Designing a minibinder for a bacterial DUF4325 domain

The binder covers a patch of loops and adjoining helices on its target, a bacterial DUF4325 domain-containing protein. The patch offers exposed backbone, small and nonpolar side chains, and several charged groups. The binder, 81 residues long, meets it with its second and third helices.

Target sequence: MNRINIATDFSRTPGARFVDDGPFSGEEFRLSILVPLFRDENDNSKIVIDLDGCAGFPTSFLEEAFGGIARDYGAKRCLDRFIFKSSEDPLLVEEITQYIKDAR

Starting binder sequence: MEERRREEEEREELLREFLEFLREVLEWLEERRRRGDEELARDIEEAAETAGFFLRSYEKDIRDARRDLERFKRRMREKMR

The target's C54 to T59 stretch runs through the site, flanked by R12 and T13 and by a largely acidic region that includes E88, D89 and E95. Every structure and binding effect described here is computed, and none has been measured. Each variant is built on, and compared with, the best design up to that point, called the parent. Replacements always refer to the binder.

The binder's E46, in helix 2, rests against the target's A55. Does E46N strengthen binding?

Prediction: No, binding gets weaker, and the parent stays. N46 still touches A55 and adds a hydrogen bond to the target's R12, while the binder's R75 gains one to the A55 backbone. These gains do not explain the decline, but they show that extra hydrogen bonds need not make a better design.

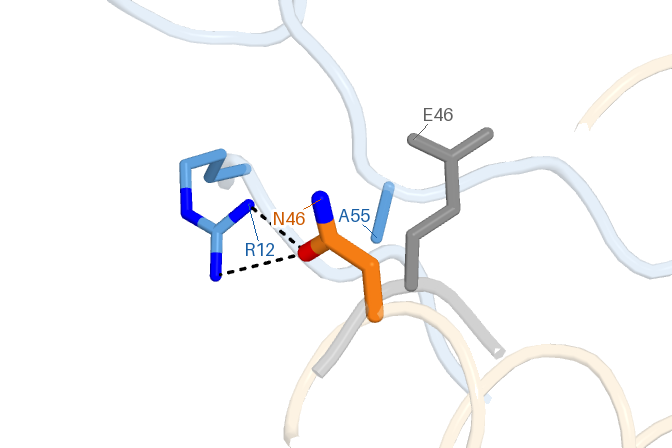
E46N beside the target's R12 and A55, with the old side chain gray, the new one orange and target residues blue. Dashes in these pictures mark polar contacts in a single prediction; the text goes by what most predictions agree on, which may be fewer bonds.

The parent still has E46 against the target's A55. Should we expect E46I to boost binding?

Prediction: Yes, a boost is likely, and E46I is carried forward. I46 lies against A55, and the binder's R75 again bonds to the A55 backbone. Since that bond also appeared with asparagine, the likelier explanation is that a nonpolar side chain suits the alanine's methyl group better than a charged or polar one.

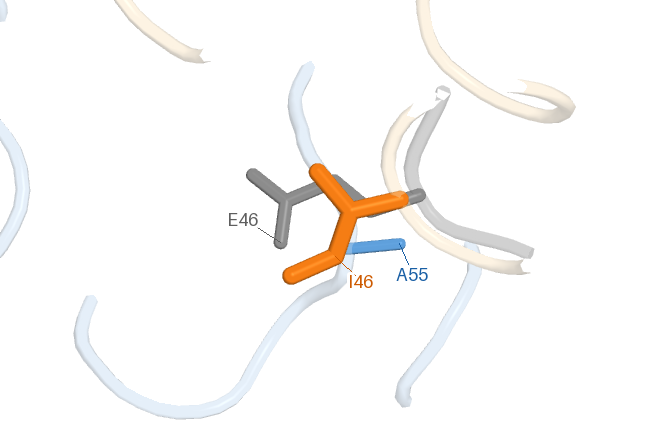
E46I beside the target's A55.

The binder's F53, in helix 2, covers the target's G56, F57 and P58. Its R74, in helix 3, touches L91 and forms salt bridges with D89 and E95. How does F53L+R74Y alter the interaction?

Prediction: The interaction is greatly diminished, and the pair is dropped. The variant cannot be placed reliably on the target, so there are no new contacts to read. Removing a positive charge from between acidic residues is a plausible cause, but the replacements cannot be judged separately here.

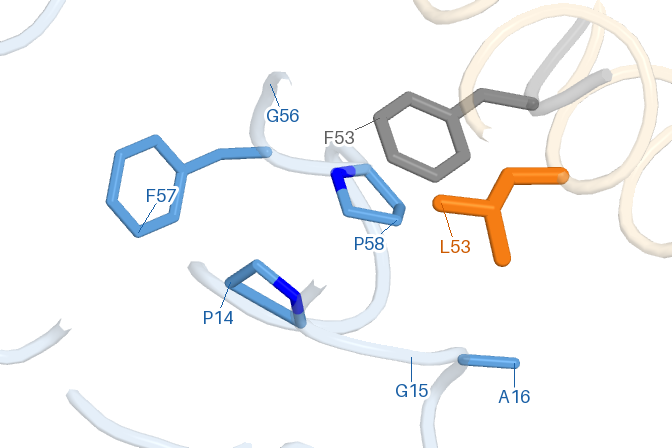
F53L, with the target's P14, G15, A16, G56, F57 and P58.

The parent's R74 reaches past the target's L91 to pair with D89 and E95. If R74H were made on its own, would the binder lose grip?

Prediction: Yes, its grip would loosen a great deal, so arginine stays. H74 keeps the L91 contact but loses the salt bridges, and the binder's R71 loses its hydrogen bond to the target's Y99. Histidine is shorter and mostly uncharged at neutral pH, which probably makes it a poor partner for these carboxylates.

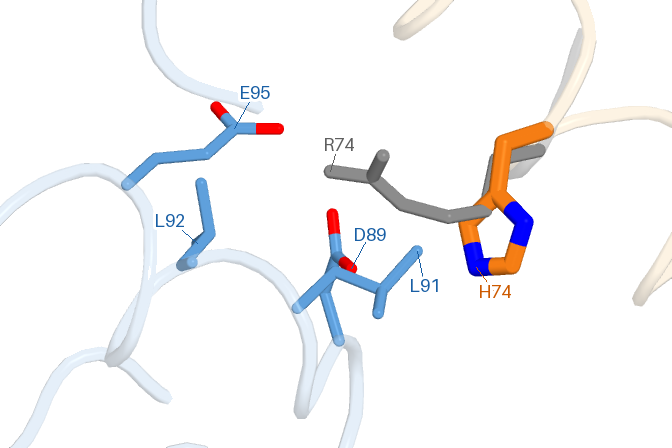
R74H among the target's D89, L91, L92 and E95.

Next along helix 3, the binder's R75 hydrogen-bonds to the backbone of the target's C54 and A55 and pairs with E88. How should R75I rank against the parent?

Prediction: Below the parent, which is retained. I75 only grazes the target's G56 and D89, and the bond from the binder's R71 to Y99 is lost. Isoleucine has neither a charge nor side-chain hydrogen-bond donors, so it presumably leaves the loop backbone and E88 without a partner.

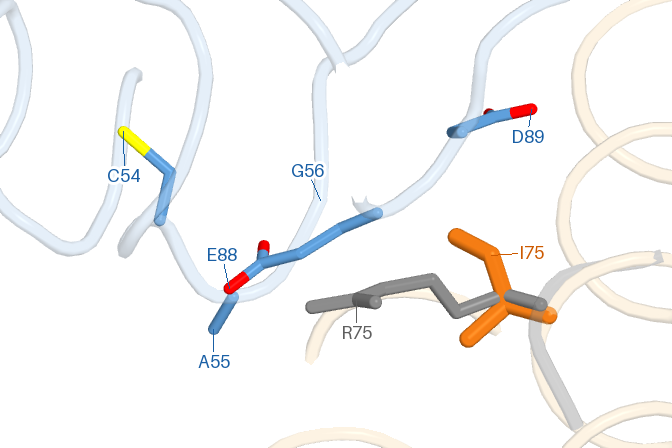
R75I, with the target's C54, A55, G56, E88 and D89.

Back in helix 2, the binder's F53 lays its ring over the target's G56, F57 and P58. Does F53I strengthen binding?

Prediction: Yes, it strengthens binding, and F53I joins E46I in the parent. I53 touches the same residues, so the contacts alone do not explain the gain. A compact, branched side chain may fit this stretch of loop more snugly than a broad ring.

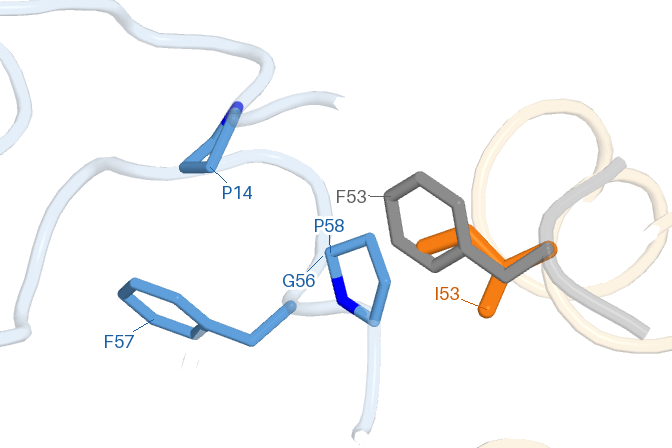
F53I near the target's P14, G56, F57 and P58.

The binder's I53 now covers the target's G56 to P58. Its R71, in helix 3, hydrogen-bonds to T59, Y99 and the F57 backbone, touches L92 and pairs with E95. Should we expect I53Y+R71G to boost binding?

Prediction: No, expect a decline, and neither replacement is kept. Y53 retains the loop contacts and adds hydrogen bonds to the backbone of P14 and G56, while the binder's R56 reaches the target's A16 and D21. However, G71 has no lasting contact, and the binder's D64 leaves T59. Losing the arginine's network, and putting flexible glycine in a helix, may outweigh the gains, though tyrosine could share the blame.

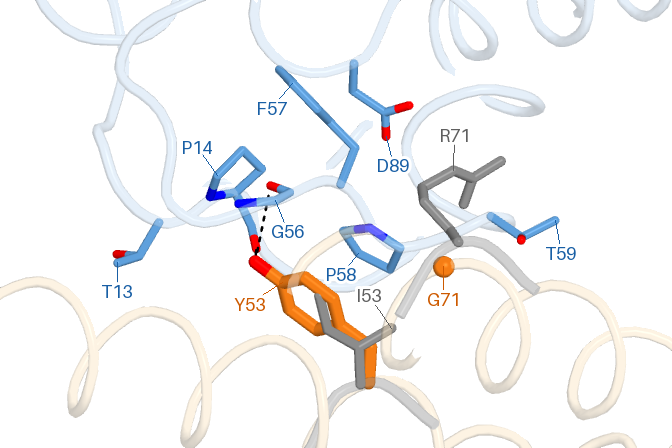
I53Y+R71G, with the target's T13, P14, G56 to T59, and D89.

The binder's I44, in helix 2, makes no lasting contact with the target, while R67, in helix 3, leans on the target's T59. How does I44F+R67K alter the interaction?

Prediction: The interaction is enhanced, and both replacements enter the parent. F44 is likewise out of contact, K67 still meets T59, and a salt bridge from the binder's R42 to the target's E88 disappears. Nothing here accounts for the gain. Packing within the binder might have changed, but neither replacement can be credited alone.

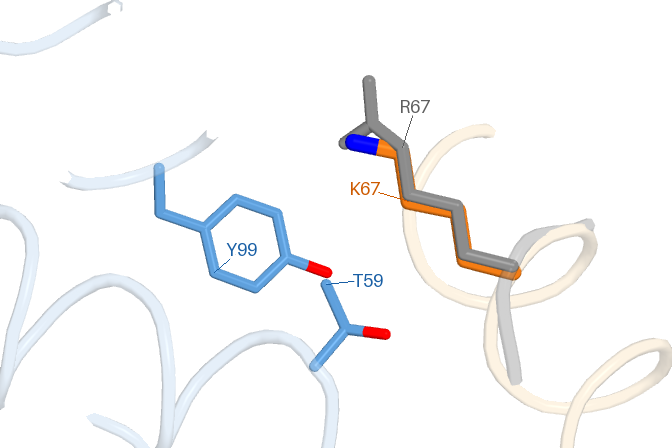
R67K beside the target's T59 and Y99.

The binder's E78, near the end of helix 3, has no sustained contact with the target. If E78R were made, would the binder lose grip?

Prediction: No, its grip stays about the same, and the parent is unchanged. R78 hydrogen-bonds to the backbone of the target's S87 and E88 and touches P90, while the binder's K60 pairs with the target's D21. At the edge of the site, such contacts may only just repay the cost of ordering long side chains and displacing water.

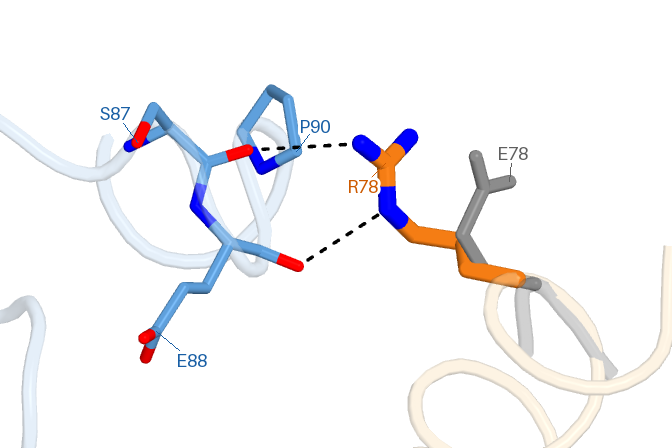
E78R, with the target's S87, E88 and P90.

The parent's I53 sits against the target's G56, F57 and P58. How should I53M rank against the parent?

Prediction: Below the parent, so isoleucine remains. M53 touches the same residues, and the binder's K60 gains a salt bridge to the target's D21, so the contacts give no clear reason. With both methionine and phenylalanine trailing isoleucine, shape seems to matter here as well as nonpolar character.

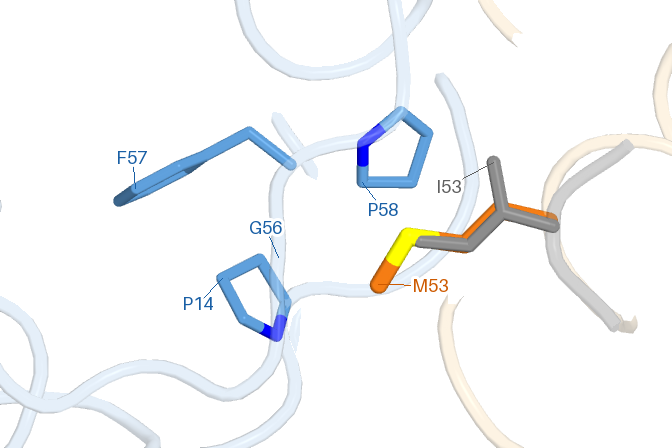
I53M near the target's P14, G56, F57 and P58.

The binder's R77, in helix 3, makes no regular contact with the target. Does R77L strengthen binding?

Prediction: No, binding stays about the same, and the replacement is not adopted. L77 also stays clear of the target, which probably explains the indifference. The bond between the binder's R71 and the target's Y99 disappears here too, suggesting that its loss alone does not account for the declines in other variants.

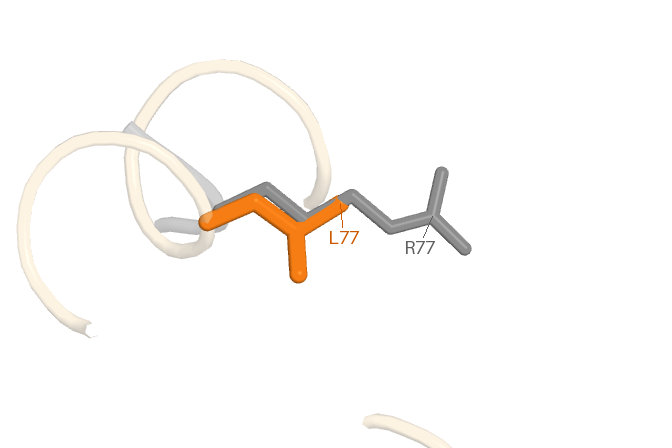
R77L, with no target residue close enough to be drawn.

The binder's D68, in helix 3, hydrogen-bonds to both the backbone and the side chain of the target's T59. Should we expect D68E to boost binding?

Prediction: No, expect a steep decline, and aspartate stays. E68 keeps those bonds and presses against T59, but its neighbors suffer: the binder's D64 loses T59, R71 loses Y99, and R74 loses its salt bridge to E95. The charge is unchanged, so the extra methylene group probably nudges helix 3 out of position.

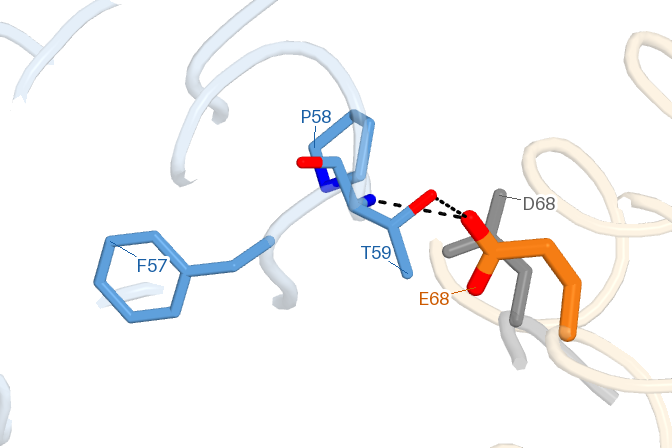
D68E beside the target's F57, P58 and T59.

The parent's I46 rests on the target's A55, and its D68 holds T59 through hydrogen bonds. How does I46E+D68N alter the interaction?

Prediction: The interaction is greatly diminished, and the pair is discarded. No trustworthy bound arrangement emerges. I46E reverses an earlier predicted gain, while D68N removes the charge facing T59. Both may contribute, and this variant cannot apportion the loss.

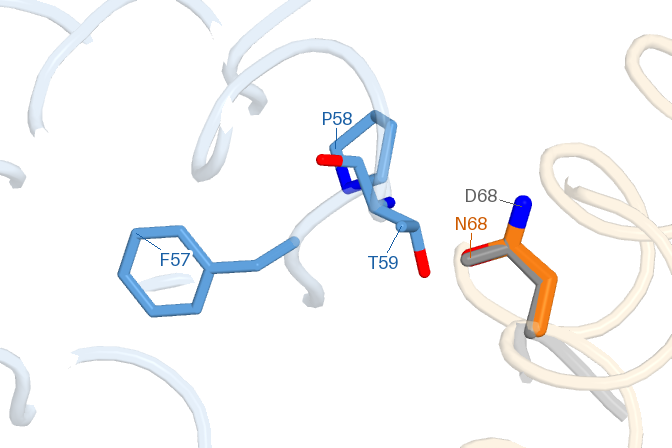
D68N, with the variant laid onto the parent's pose beside the target's F57, P58 and T59.

The binder's R74 pairs with the target's D89 and E95 and touches L91, while R75 engages E88 and the backbone of C54 and A55. If R74K+R75Y were made, would the binder lose grip?

Prediction: Yes, its grip would loosen sharply, so both arginines stay. The modelled placement is too uncertain to yield contacts. Lysine keeps the charge but lacks arginine's broad hydrogen-bonding tip, and tyrosine is neutral. Together they may undo the attachment to the acidic region, though lysine alone remains untested.

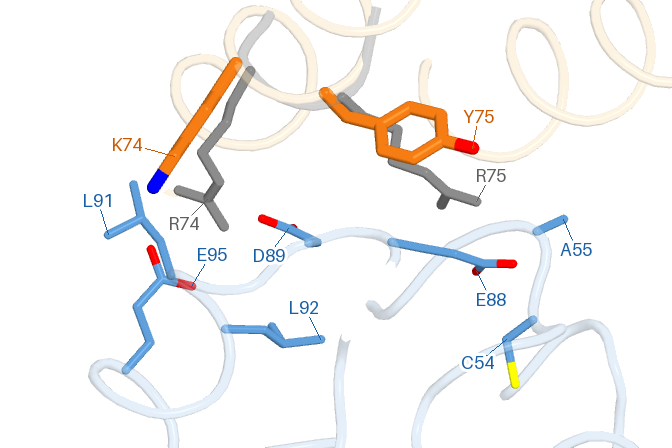
R74K+R75Y laid onto the parent's pose, with the target's C54, A55, E88, D89, L91, L92 and E95.

The parent's R74 still lies along the target's L91 and links D89 with E95. How should R74N rank against the parent?

Prediction: Below the parent, which stands. N74 merely brushes L91, the salt bridges are gone, and the binder's R71 loses its bond to Y99. As with histidine, a shorter side chain without a dependable positive charge seems unable to serve the acidic pair.

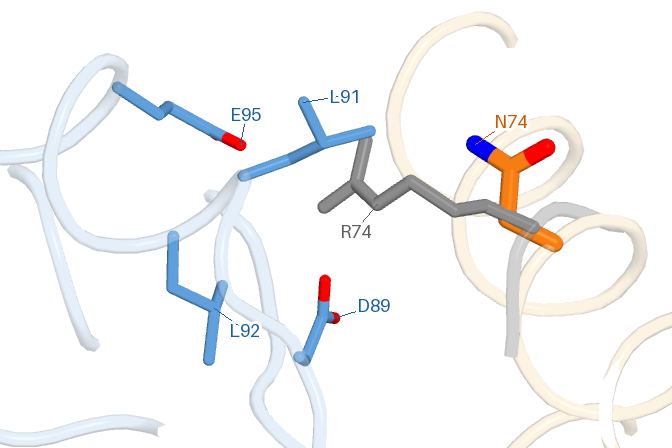
R74N among the target's D89, L91, L92 and E95.

The parent has acquired F53I and I44F+R67K since position 75 was last changed alone, and its R75 still contacts the target's C54, A55 and E88. Does R75I strengthen binding in this setting?

Prediction: No, binding gets weaker again, and arginine is kept. I75 makes only a glancing contact with the target's D89. This time the bond from the binder's R71 to Y99 is not lost, which points to the missing backbone bonds and salt bridge of R75 as the likely cause.

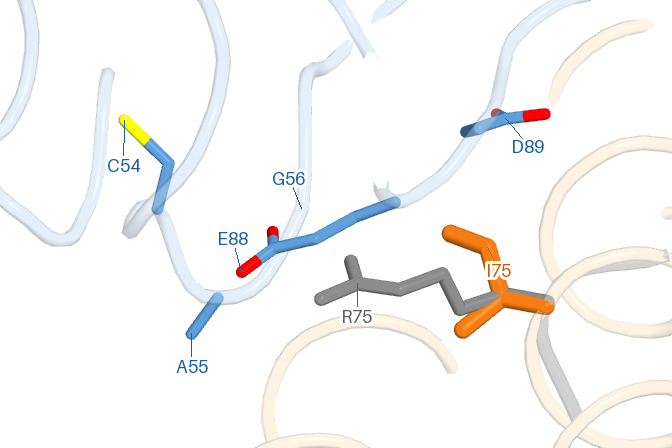
R75I, with the target's C54, A55, G56, E88 and D89.

The binder's D68 accepts hydrogen bonds from the backbone and side chain of the target's T59. Should we expect D68N, with I46 left in place, to boost binding?

Prediction: No, expect a large decline, and the parent stays. N68 keeps the backbone bond but loses the one to the T59 side chain. The binder's R71 lets go of Y99, although its R42 regains a salt bridge to E88. Glutamate preserves charge and asparagine preserves size, yet both fare badly, so this position appears to need both properties. D68N alone could also account for much of the decline with I46E+D68N.

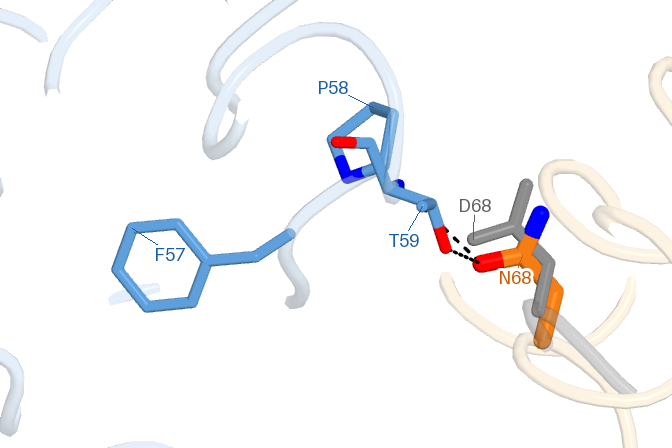
D68N beside the target's F57, P58 and T59.

The binder's T50, in helix 2, only skims the target's A55 and G56. How does T50N alter the interaction?

Prediction: The interaction is enhanced, and T50N is carried forward. N50 forms a hydrogen bond to the A55 backbone. Asparagine's amide extends farther than threonine's hydroxyl, which probably turns a marginal contact into a well-placed one.

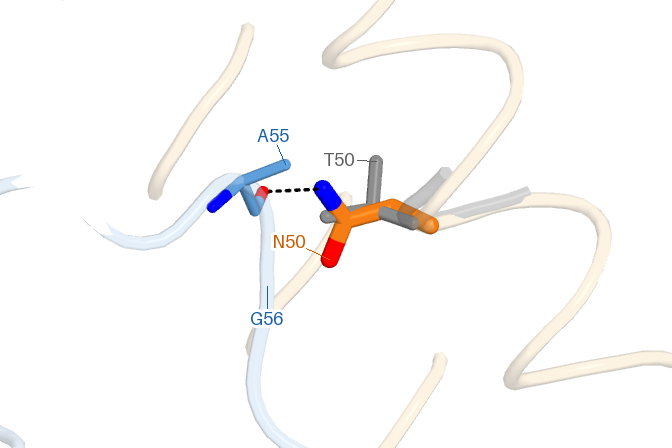
T50N beside the target's A55 and G56.

That variant is the best design overall, carrying I44F+E46I+T50N+F53I+R67K. It is predicted to bind far better than the starting design, and its interface is modelled with confidence.

Final binder sequence: MEERRREEEEREELLREFLEFLREVLEWLEERRRRGDEELARDFEIAAENAGIFLRSYEKDIRDARKDLERFKRRMREKMR

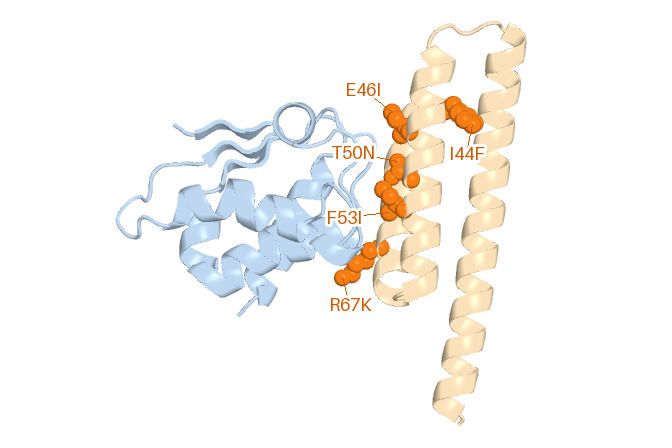
The whole final complex, with the target pale blue, the binder pale orange and the side chains that differ from the start as orange spheres.

For this target, the predictions favor a close fit between helix 2 and the loop from A55 to P58. That means isoleucine at binder position 46 against A55, isoleucine at 53 over G56, F57 and P58, and asparagine at 50 reaching the loop backbone. The binder's E45 and E49 contact the target's R12 and T13, but were never varied. F44 and K67 are supported only as a pair.

On helix 3, the predictions favor precisely placed charges: aspartate at 68 for the target's T59, arginine at 74 for D89 and E95, and arginine at 75 for E88 and the C54 and A55 backbone. The binder's R71, linking F57, T59, E95 and Y99, also looks worth keeping, though it was never replaced alone.

The predictions argue against changing the length or charge of D68, putting neutral residues at 74 or 75, and using glutamate or asparagine at 46 or phenylalanine or methionine at 53. They show no benefit from the replacements tried at 77 and 78, and favor side chains whose shape and chemistry match the site over simply adding contacts.